# Mutating a nanobody against a bacterial GntR family regulator

The target is a bacterial GntR family transcriptional regulator, possibly a single domain of it: MIDFNGTKPIYQEIVSFYEDLIDRGALKAGELMPSVREVAIEEKINPNTVEKAFTILVKEGYLKNIPKKGFFVLERSHPISKEKRLKTAVSALLSEGYKAEEIREALSELEERNDRDS

The binder is a nanobody (VHH) with this starting sequence: QVQLVETGGGLVQPGGSLRLSCAASGFDIGFYYMGWARQVPGKGLEWVSYISAFDNTYYQDSVKGRFTISRDNAKSTVYLQMNSLKPEDTAVYYCATSNAGRRLTFETASWGQGTQVTVSS

Backbone model:
Amino acid sequence: MIDFNGTKPIYQEIVSFYEDLIDRGALKAGELMPSVREVAIEEKINPNTVEKAFTILVKEGYLKNIPKKGFFVLERSHPISKEKRLKTAVSALLSEGYKAEEIREALSELEERNDRDS
Amino acid sequence: QVQLVETGGGLVQPGGSLRLSCAASGFDIGFYYMGWARQVPGKGLEWVSYISAFDNTYYQDSVKGRFTISRDNAKSTVYLQMNSLKPEDTAVYYCATSNAGRRLTFETASWGQGTQVTVSS
């Protein structure tokens, strides 16, 4: 969720939004991004701000820019921290309606199984 | 798998109100455009309202000021509050979602089964 009233600049919120989409696999490698102009019009954001966010995503290894064709999602060579991957996965489970207790129980069961197998 | 289930349709008198709900499952609605289209008898599908990935709302001119779209990401639900209903609002209303991070189009949308709204004396 983008927070237009938050403490972060809007371009950082846009960067985080698309990082999350790519990290979740909802935008796949090789996929064409919506254009800067489309996002700016539909989201009522200055196109320079959207372009700044996309440029940051290129520098961070999420996207590449192909002139006259647009921005494309890069292959999964992008390094992401284990901590970020974990938080993203757990957040997705919570969004699907699983309760924290259910997640903890599943983890405990898996830990017991691994102990018996090792 | 994406599923959208509409509820809240029914028969209402002119000037009345209804609230449509669209329960979504299989995805995080906060990253998607969500919207409502309607099939008016004798006409094709038309967009009524949508909410963008960044929570901007859009309305067709004939419903502006009467209808309000909203969503509750924690409940995975989209709403259409329909006030001051008119006989011309009679239609089957469909919930729709875009592809991730993209705008909503008839060609790429995923659809619910629809709910009937009838505005009649």
């Amino acid at each position: 969720m983008i927070d237009f009233n938050g403490t972060k600049p809007i371009y950082q919120e846009i960067v985080s939004f698309y990082e999350d989409l790519i990290d979740r696999g909802a935008l796949k490698a090789g996929e064409l991004m919506p254009s800067v102009r489309e996002v700016a019009i539909e989201e009522k954001i200055n196109p320079n701000t959207v372009e700044k966010a996309f440029t940051i995503l290129v520098k961070e290894g999420y996207l590449k820019n192909i002139p006259k064709k647009g921005f494309f999602v890069l292959e999964r060579s992008h390094p992401i921290s284990k901590e970020k991957r974990l938080k993203t996965a757990v957040s997705a489970l919570l969004s699907e309606g699983y309760k924290a207790e259910e997640i903890r129980e599943a983890l405990s069961e898996l830990e017991e199984r691994n102990d018996r197998d090792s | 798998q994406v599923q959208l289930v509409e509820t809240g349709g029914g028969l209402v008198q002119p000037g009345g109100s209804l609230r449509l709900s669209c329960a979504a499952s299989g995805f995080d609605i906060g990253f998607y455009y969500m919207g409502w289209a309607r099939q008016v008898p004798g006409k094709g599908l038309e967009w009524v309202s949508y909410i963008s990935a960044f929570d901007n709302t859009y309305y067709q001119d004939s419903v502006k000021g009467r209808f309000t779209i909203s969503r509750d990401n924690a409940k995975s639900t989209v709403y259409l509050q329909m006030n001051s209903l008119k006989p011309e609002d009679t239609a089957v209303y469909y919930c729709a979602t875009s592809n991730a991070g993209r705008r909503l189009t008839f060609e790429t949308a995923s659809w619910g089964q629809g709910t009937q709204v009838t505005v009649s004396s």

The site is largely helical. On the target, a hydrophobic patch around I14, F17 and L21 adjoins the acidic E38, E42 and E43, while loops contribute A26, E31 to P34, and K44. Numbering runs sequentially along each chain, without an antibody scheme.

Every structure and outcome here is computed, and none comes from a measurement. Each design is made from, and compared with, the best so far, called the working design.

## R to L at position 102 and R to F at position 103

In the binder's CDR3 loop, R102 forms a salt bridge with target E31 and hydrogen bonds to the backbone of target L32. Its neighbor R103 rests against target E38 and E42. What happens when both become hydrophobic?

The design ranks far lower, with no reliable binding pose. Removing positive charge beside acidic residues is a plausible cause, but the two effects cannot be separated.

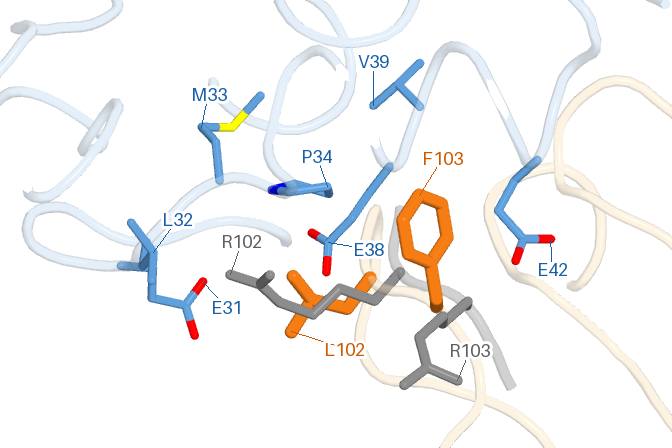
R to L at position 102 and R to F at position 103 near target E31, L32, E38 and E42, with old side chains gray, new ones orange and target residues blue. Each close-up shows one of several predicted models, with close polar atoms joined by dashes; the discussion ignores those that don't recur across predictions.

## A to Y at position 53

Binder A53, in CDR2, touches target F17, and its backbone hydrogen bonds to target E43. How does an aromatic ring fare here?

It underperforms in silico. Y53 still touches F17 and bonds to target Y18, and binder R103 gains a salt bridge with target E38. However, the backbones at binder positions 53 and 54 let go of E43, and binder Y33 and Y50 lose contacts with target E42. The ring probably displaces the loop.

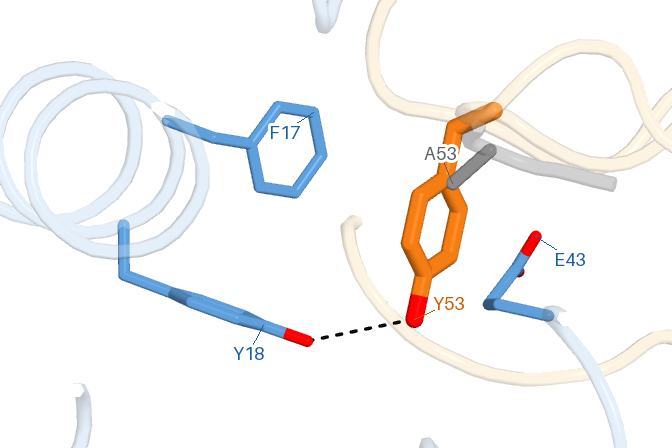
A to Y at position 53, beside target F17, Y18 and E43.

## A to Y at position 53 and S to G at position 98

Binder A53 meets target F17 and E43, whereas S98 in CDR3 has no consistent partner. Does adding a flexible glycine change how tyrosine fares?

This pair also ranks below the working design. Y53 again contacts target F17 and Y18, and the same backbone bonds to E43 disappear. Glycine makes no steady contact and apparently cannot offset the loss.

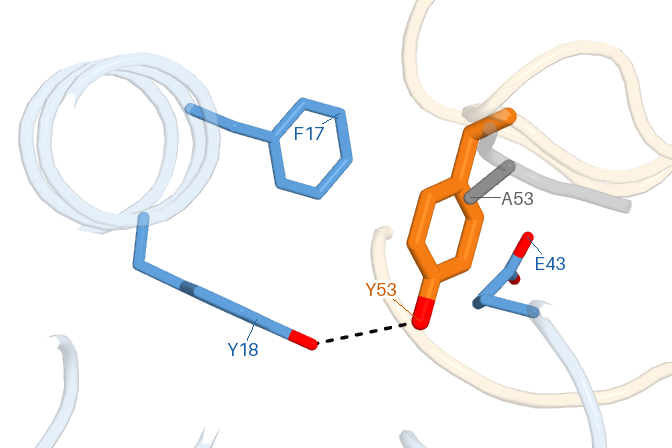
A to Y at position 53, with target F17, Y18 and E43.

## A to Q at position 53 and N to Y at position 56

Binder A53 lies against target F17 and bonds to E43. Binder N56 hydrogen bonds to the side chain and backbone of E43 and touches target K44. What follows from enlarging both?

The ranking hardly moves, and the working design stays. Q53 keeps the F17 contact and bonds to target Y18, which binder F54 now touches too. Y56 leans on E43 and K44 without hydrogen bonds, while binder Y33 and Y58 lose contacts. Gains and losses may cancel.

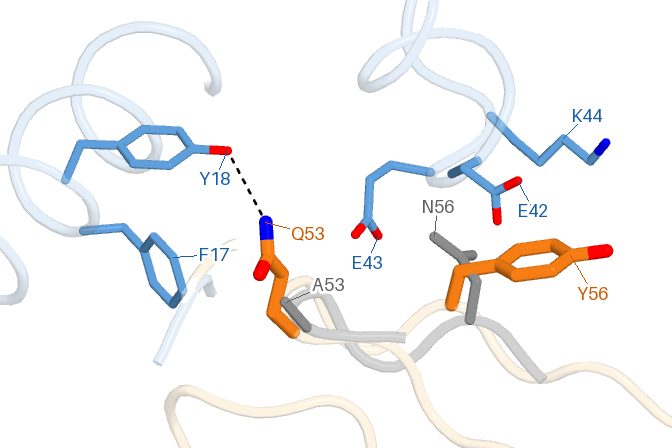
A to Q at position 53 and N to Y at position 56, near target F17, Y18, E43 and K44.

## Y to D at position 50

Binder Y50 hydrogen bonds to target E42. What does aspartate do in its place?

It is predicted to destabilize the complex severely, and no dependable pose emerges. A short, negative side chain probably loses the bond and repels the glutamate as well.

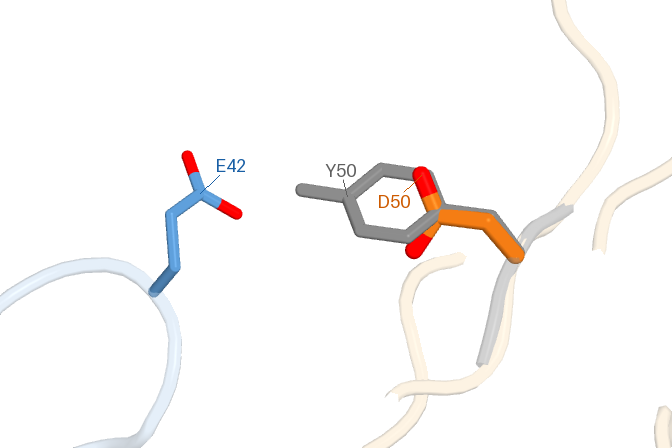
Y to D at position 50 near target E42, overlaid on the working design's pose.

## N to I at position 56

Binder N56 bonds to target E43 and lies against K44. How does a branched hydrocarbon compare?

The modelled interaction gets much weaker, leaving the nanobody's placement uncertain. Lost hydrogen bonds or awkward branching near the backbone could be responsible, and this design alone cannot distinguish them.

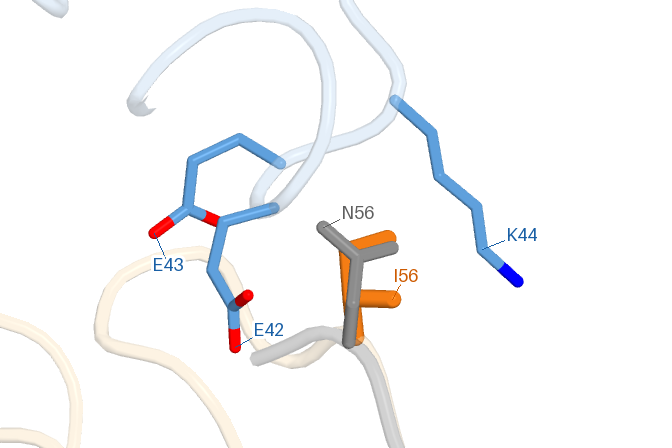
N to I at position 56, beside target E42, E43 and K44.

## Y to R at position 33

In CDR1, Y33 rests on target E42 and hydrogen bonds to E43. Does a positive charge suit these acidic partners?

Predicted affinity falls sharply, and the pose is unresolved. Opposite charge seems to be no substitute for a flat ring with a well-placed hydroxyl.

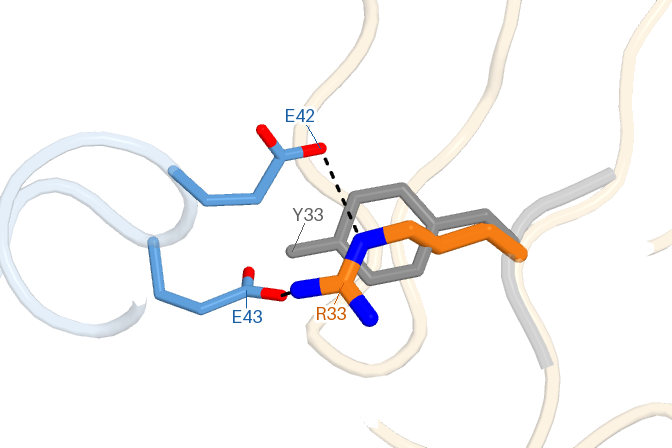
Y to R at position 33, facing target E42 and E43.

## Y to I at position 50 and N to F at position 56

Binder Y50 and N56 hydrogen bond to target E42 and E43, respectively. What if both become nonpolar?

The design underperforms badly in silico, without a trustworthy pose. Losing the Y50 hydroxyl would fit the aspartate result, though either mutation could contribute.

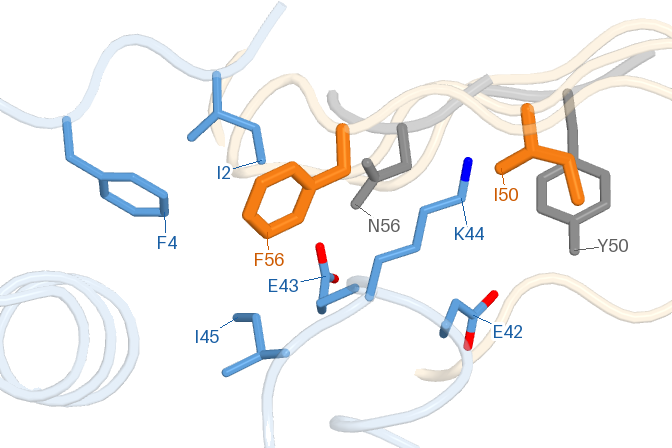
Y to I at position 50 and N to F at position 56, with target I2, F4 and E42 to I45.

## N to A at position 56

The amide of binder N56 bonds to target E43, and the residue also touches K44. What happens when only a methyl group remains?

Predicted affinity rises, and this becomes the working design. A56 still touches E43 and K44. The backbone of binder T57 now bonds to K44, and binder Y58 to the backbone of target I41, although binder A100 eases away from target A26. A small residue may let this stretch settle closer. The amide is evidently dispensable, so isoleucine's problem is more likely its shape.

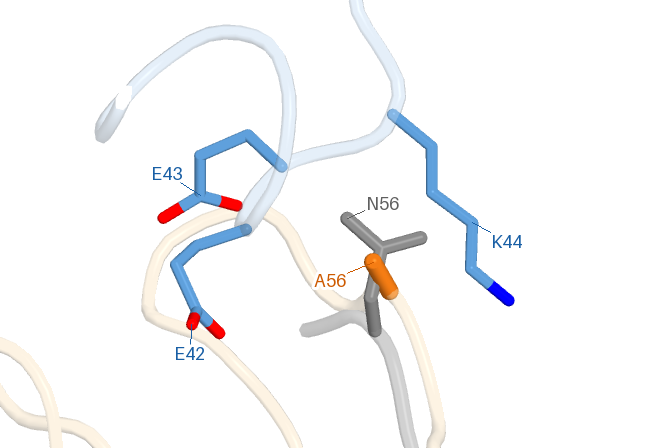
N to A at position 56, beside target E42, E43 and K44.

## R to Y at position 102

Binder R102 pairs with target E31 and bonds to the L32 backbone. How does tyrosine, another hydrogen bond donor, compare?

It ranks far lower, and no pose is convincing. A rigid, neutral ring presumably reproduces neither arginine's charge nor its flexible reach.

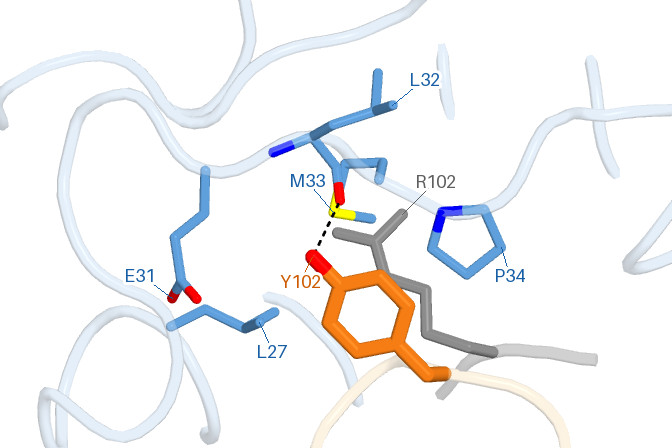
R to Y at position 102, near target L27 and E31 to P34.

## A to V at position 53 and A to P at position 100

Binder A53 contacts target F17 and E43, while binder A100 only grazes target L21, A26 and L27. What does modest extra bulk do?

The pair is predicted to stabilize the complex, and both mutations join A56 in the working design. V53 keeps the F17 contact and the backbone bond to E43, and P100 sits against A26, though binder F54 loses target F4. Valine may fill space better, or proline may stiffen CDR3. This comparison cannot assign the credit.

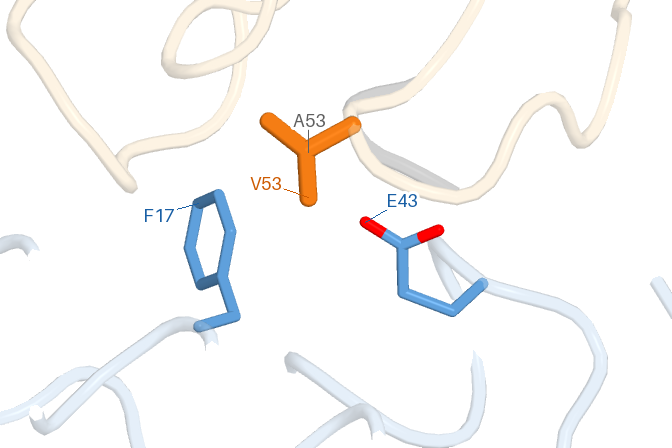
A to V at position 53, with target F17 and E43.

## F to R at position 54 and R to N at position 103

Binder F54 nestles among target E13, I14, F17 and E43, bonding to E43 through its backbone. Binder R103 lies along target E38 and E42. How do arginine and asparagine serve here?

The modelled interaction gets far weaker, with no settled pose. Placing a charge against the hydrophobic patch is probably costly, but the mutation at 103 may share the blame.

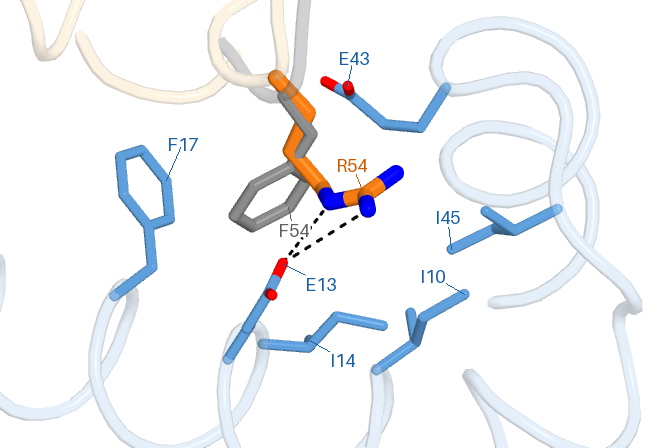
F to R at position 54, among target E13, I14, F17 and E43.

## G to T at position 101

Binder G101 only brushes target F17, Y18, L21 and P34. What comes of giving it a side chain?

Predicted affinity falls steeply. T101 presses against F17 and Y18, binder D28 gains a salt bridge with target R24, and binder F54 and R102 pick up target F4 and P34, respectively. Yet R102 loses its salt bridge with target E31. Threonine may distort a loop that relies on glycine, although the contacts alone do not explain so large a drop.

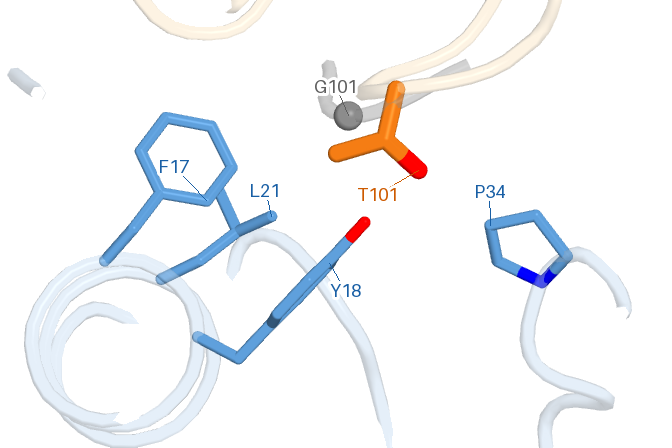
G to T at position 101, near target F17, Y18, L21 and P34.

## R to V at position 103

Binder R103 touches target E38 and E42 without a steady salt bridge. Can valine do the same job?

The design ranks lower. V103 touches the same residues, so the contacts offer no explanation. Arginine may supply a longer-range attraction to the glutamates.

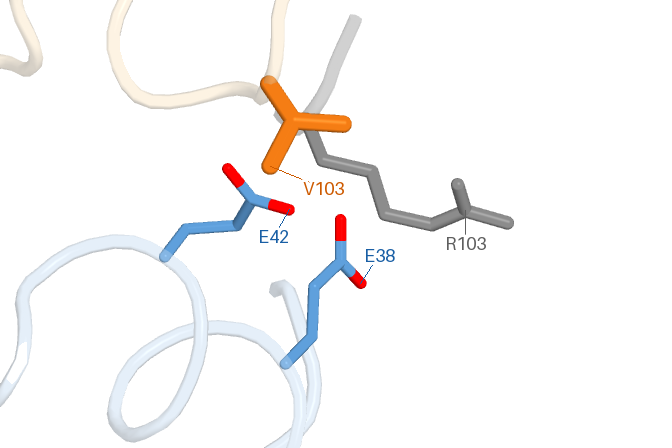
R to V at position 103, facing target E38 and E42.

## R to N at position 102

Binder R102 reaches target E31 and the L32 backbone. What does a shorter polar residue do?

It underperforms in silico. N102 loses those bonds and merely skims target L27 and P34. A new salt bridge from binder R103 to target E38 does not compensate, which suggests that length and charge matter at 102.

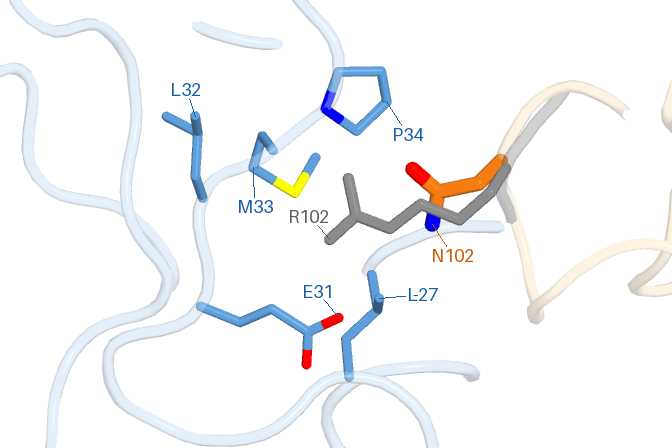
R to N at position 102, near target L27 and E31 to P34.

## P to A at position 100

Binder P100 rests on target A26. What happens when the original alanine returns?

Predicted affinity is essentially unchanged, and the working design keeps proline. A100 has only glancing contact with target L21, A26 and L27. Since proline adds little, V53 probably accounts for most of their joint gain.

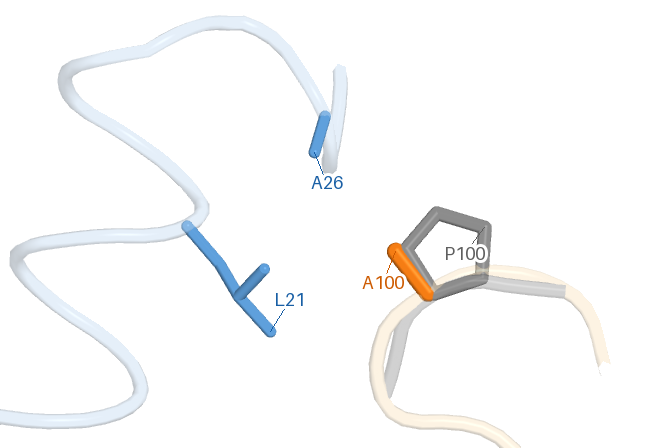
P to A at position 100, beside target L21 and A26.

## Y to W at position 33 and F to E at position 54

Binder Y33 engages target E42 and E43, while binder F54 contacts target E13, I14, F17 and E43. How do a larger ring and an acid fare?

They are predicted to destabilize the complex greatly, and the pose cannot be trusted. Glutamate seems ill suited to a hydrophobic patch edged with acids, and tryptophan lacks the Y33 hydroxyl, but neither effect is isolated.

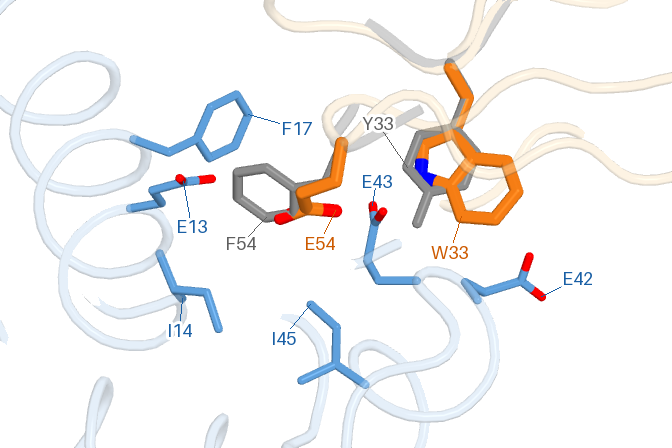
Y to W at position 33 and F to E at position 54, overlaid on the working design's pose near target I14, F17, E42 and E43.

## Y to T at position 50 and F to I at position 54

Binder Y50 bonds to target E42, and binder F54 covers target I14 and F17. Is it enough to keep a hydroxyl at one and a hydrophobe at the other?

This design ranks far lower, with no clear placement on the target. Threonine may fall short of E42, and isoleucine may cover the patch poorly. Either could explain the result.

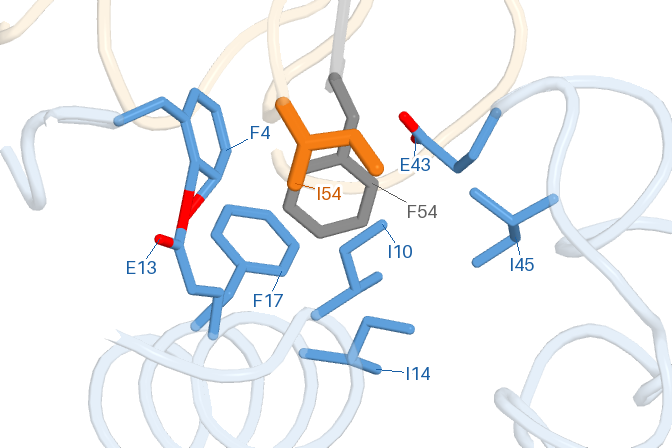
F to I at position 54, among target E13, I14, F17 and E43.

## The final design and what the target wants

The best design carries A to V at position 53, N to A at position 56 and A to P at position 100. It ranks far higher than the start, and its interface is predicted with confidence.

Its sequence is: QVQLVETGGGLVQPGGSLRLSCAASGFDIGFYYMGWARQVPGKGLEWVSYISVFDATYYQDSVKGRFTISRDNAKSTVYLQMNSLKPEDTAVYYCATSNPGRRLTFETASWGQGTQVTVSS

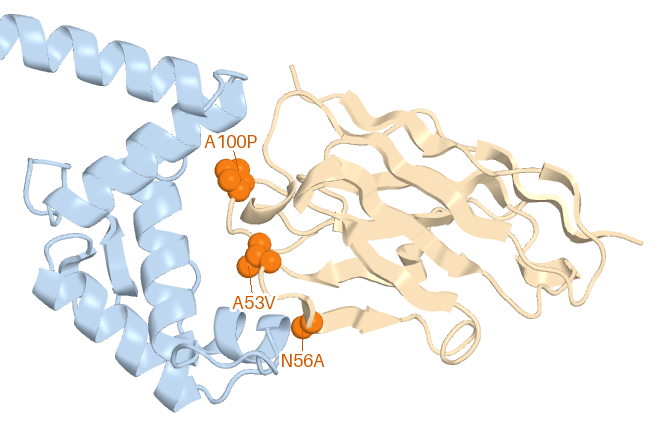
The final complex, with the target pale blue, the binder pale orange and side chains that differ from the start as orange spheres.

The predictions favor a binder that surrounds target E42 and E43 with hydrogen bonds, here from Y33, Y50, S52, Y58 and the backbones of V53 and F54. They favor a compact hydrophobe at binder position 53 and a small residue at 56, apparently because these leave CDR2 well seated. Binder F31 and F54 cover the hydrophobic patch around target F17, although F31 is never mutated and F54 only in pairs.

In CDR3, the preferred residues are glycine at 101, arginine at 102 to reach target E31 and L32, and arginine at 103 beside target E38 and E42. Position 100 accepts either proline or alanine.

The predictions argue against an acid at 50, arginine at 33, tyrosine at 53, isoleucine at 56, threonine at 101, and the loss of either CDR3 arginine. Added contacts seem to help only when the existing hydrogen bonds around E42 and E43 of the target, and the salt bridge to its E31, remain largely intact.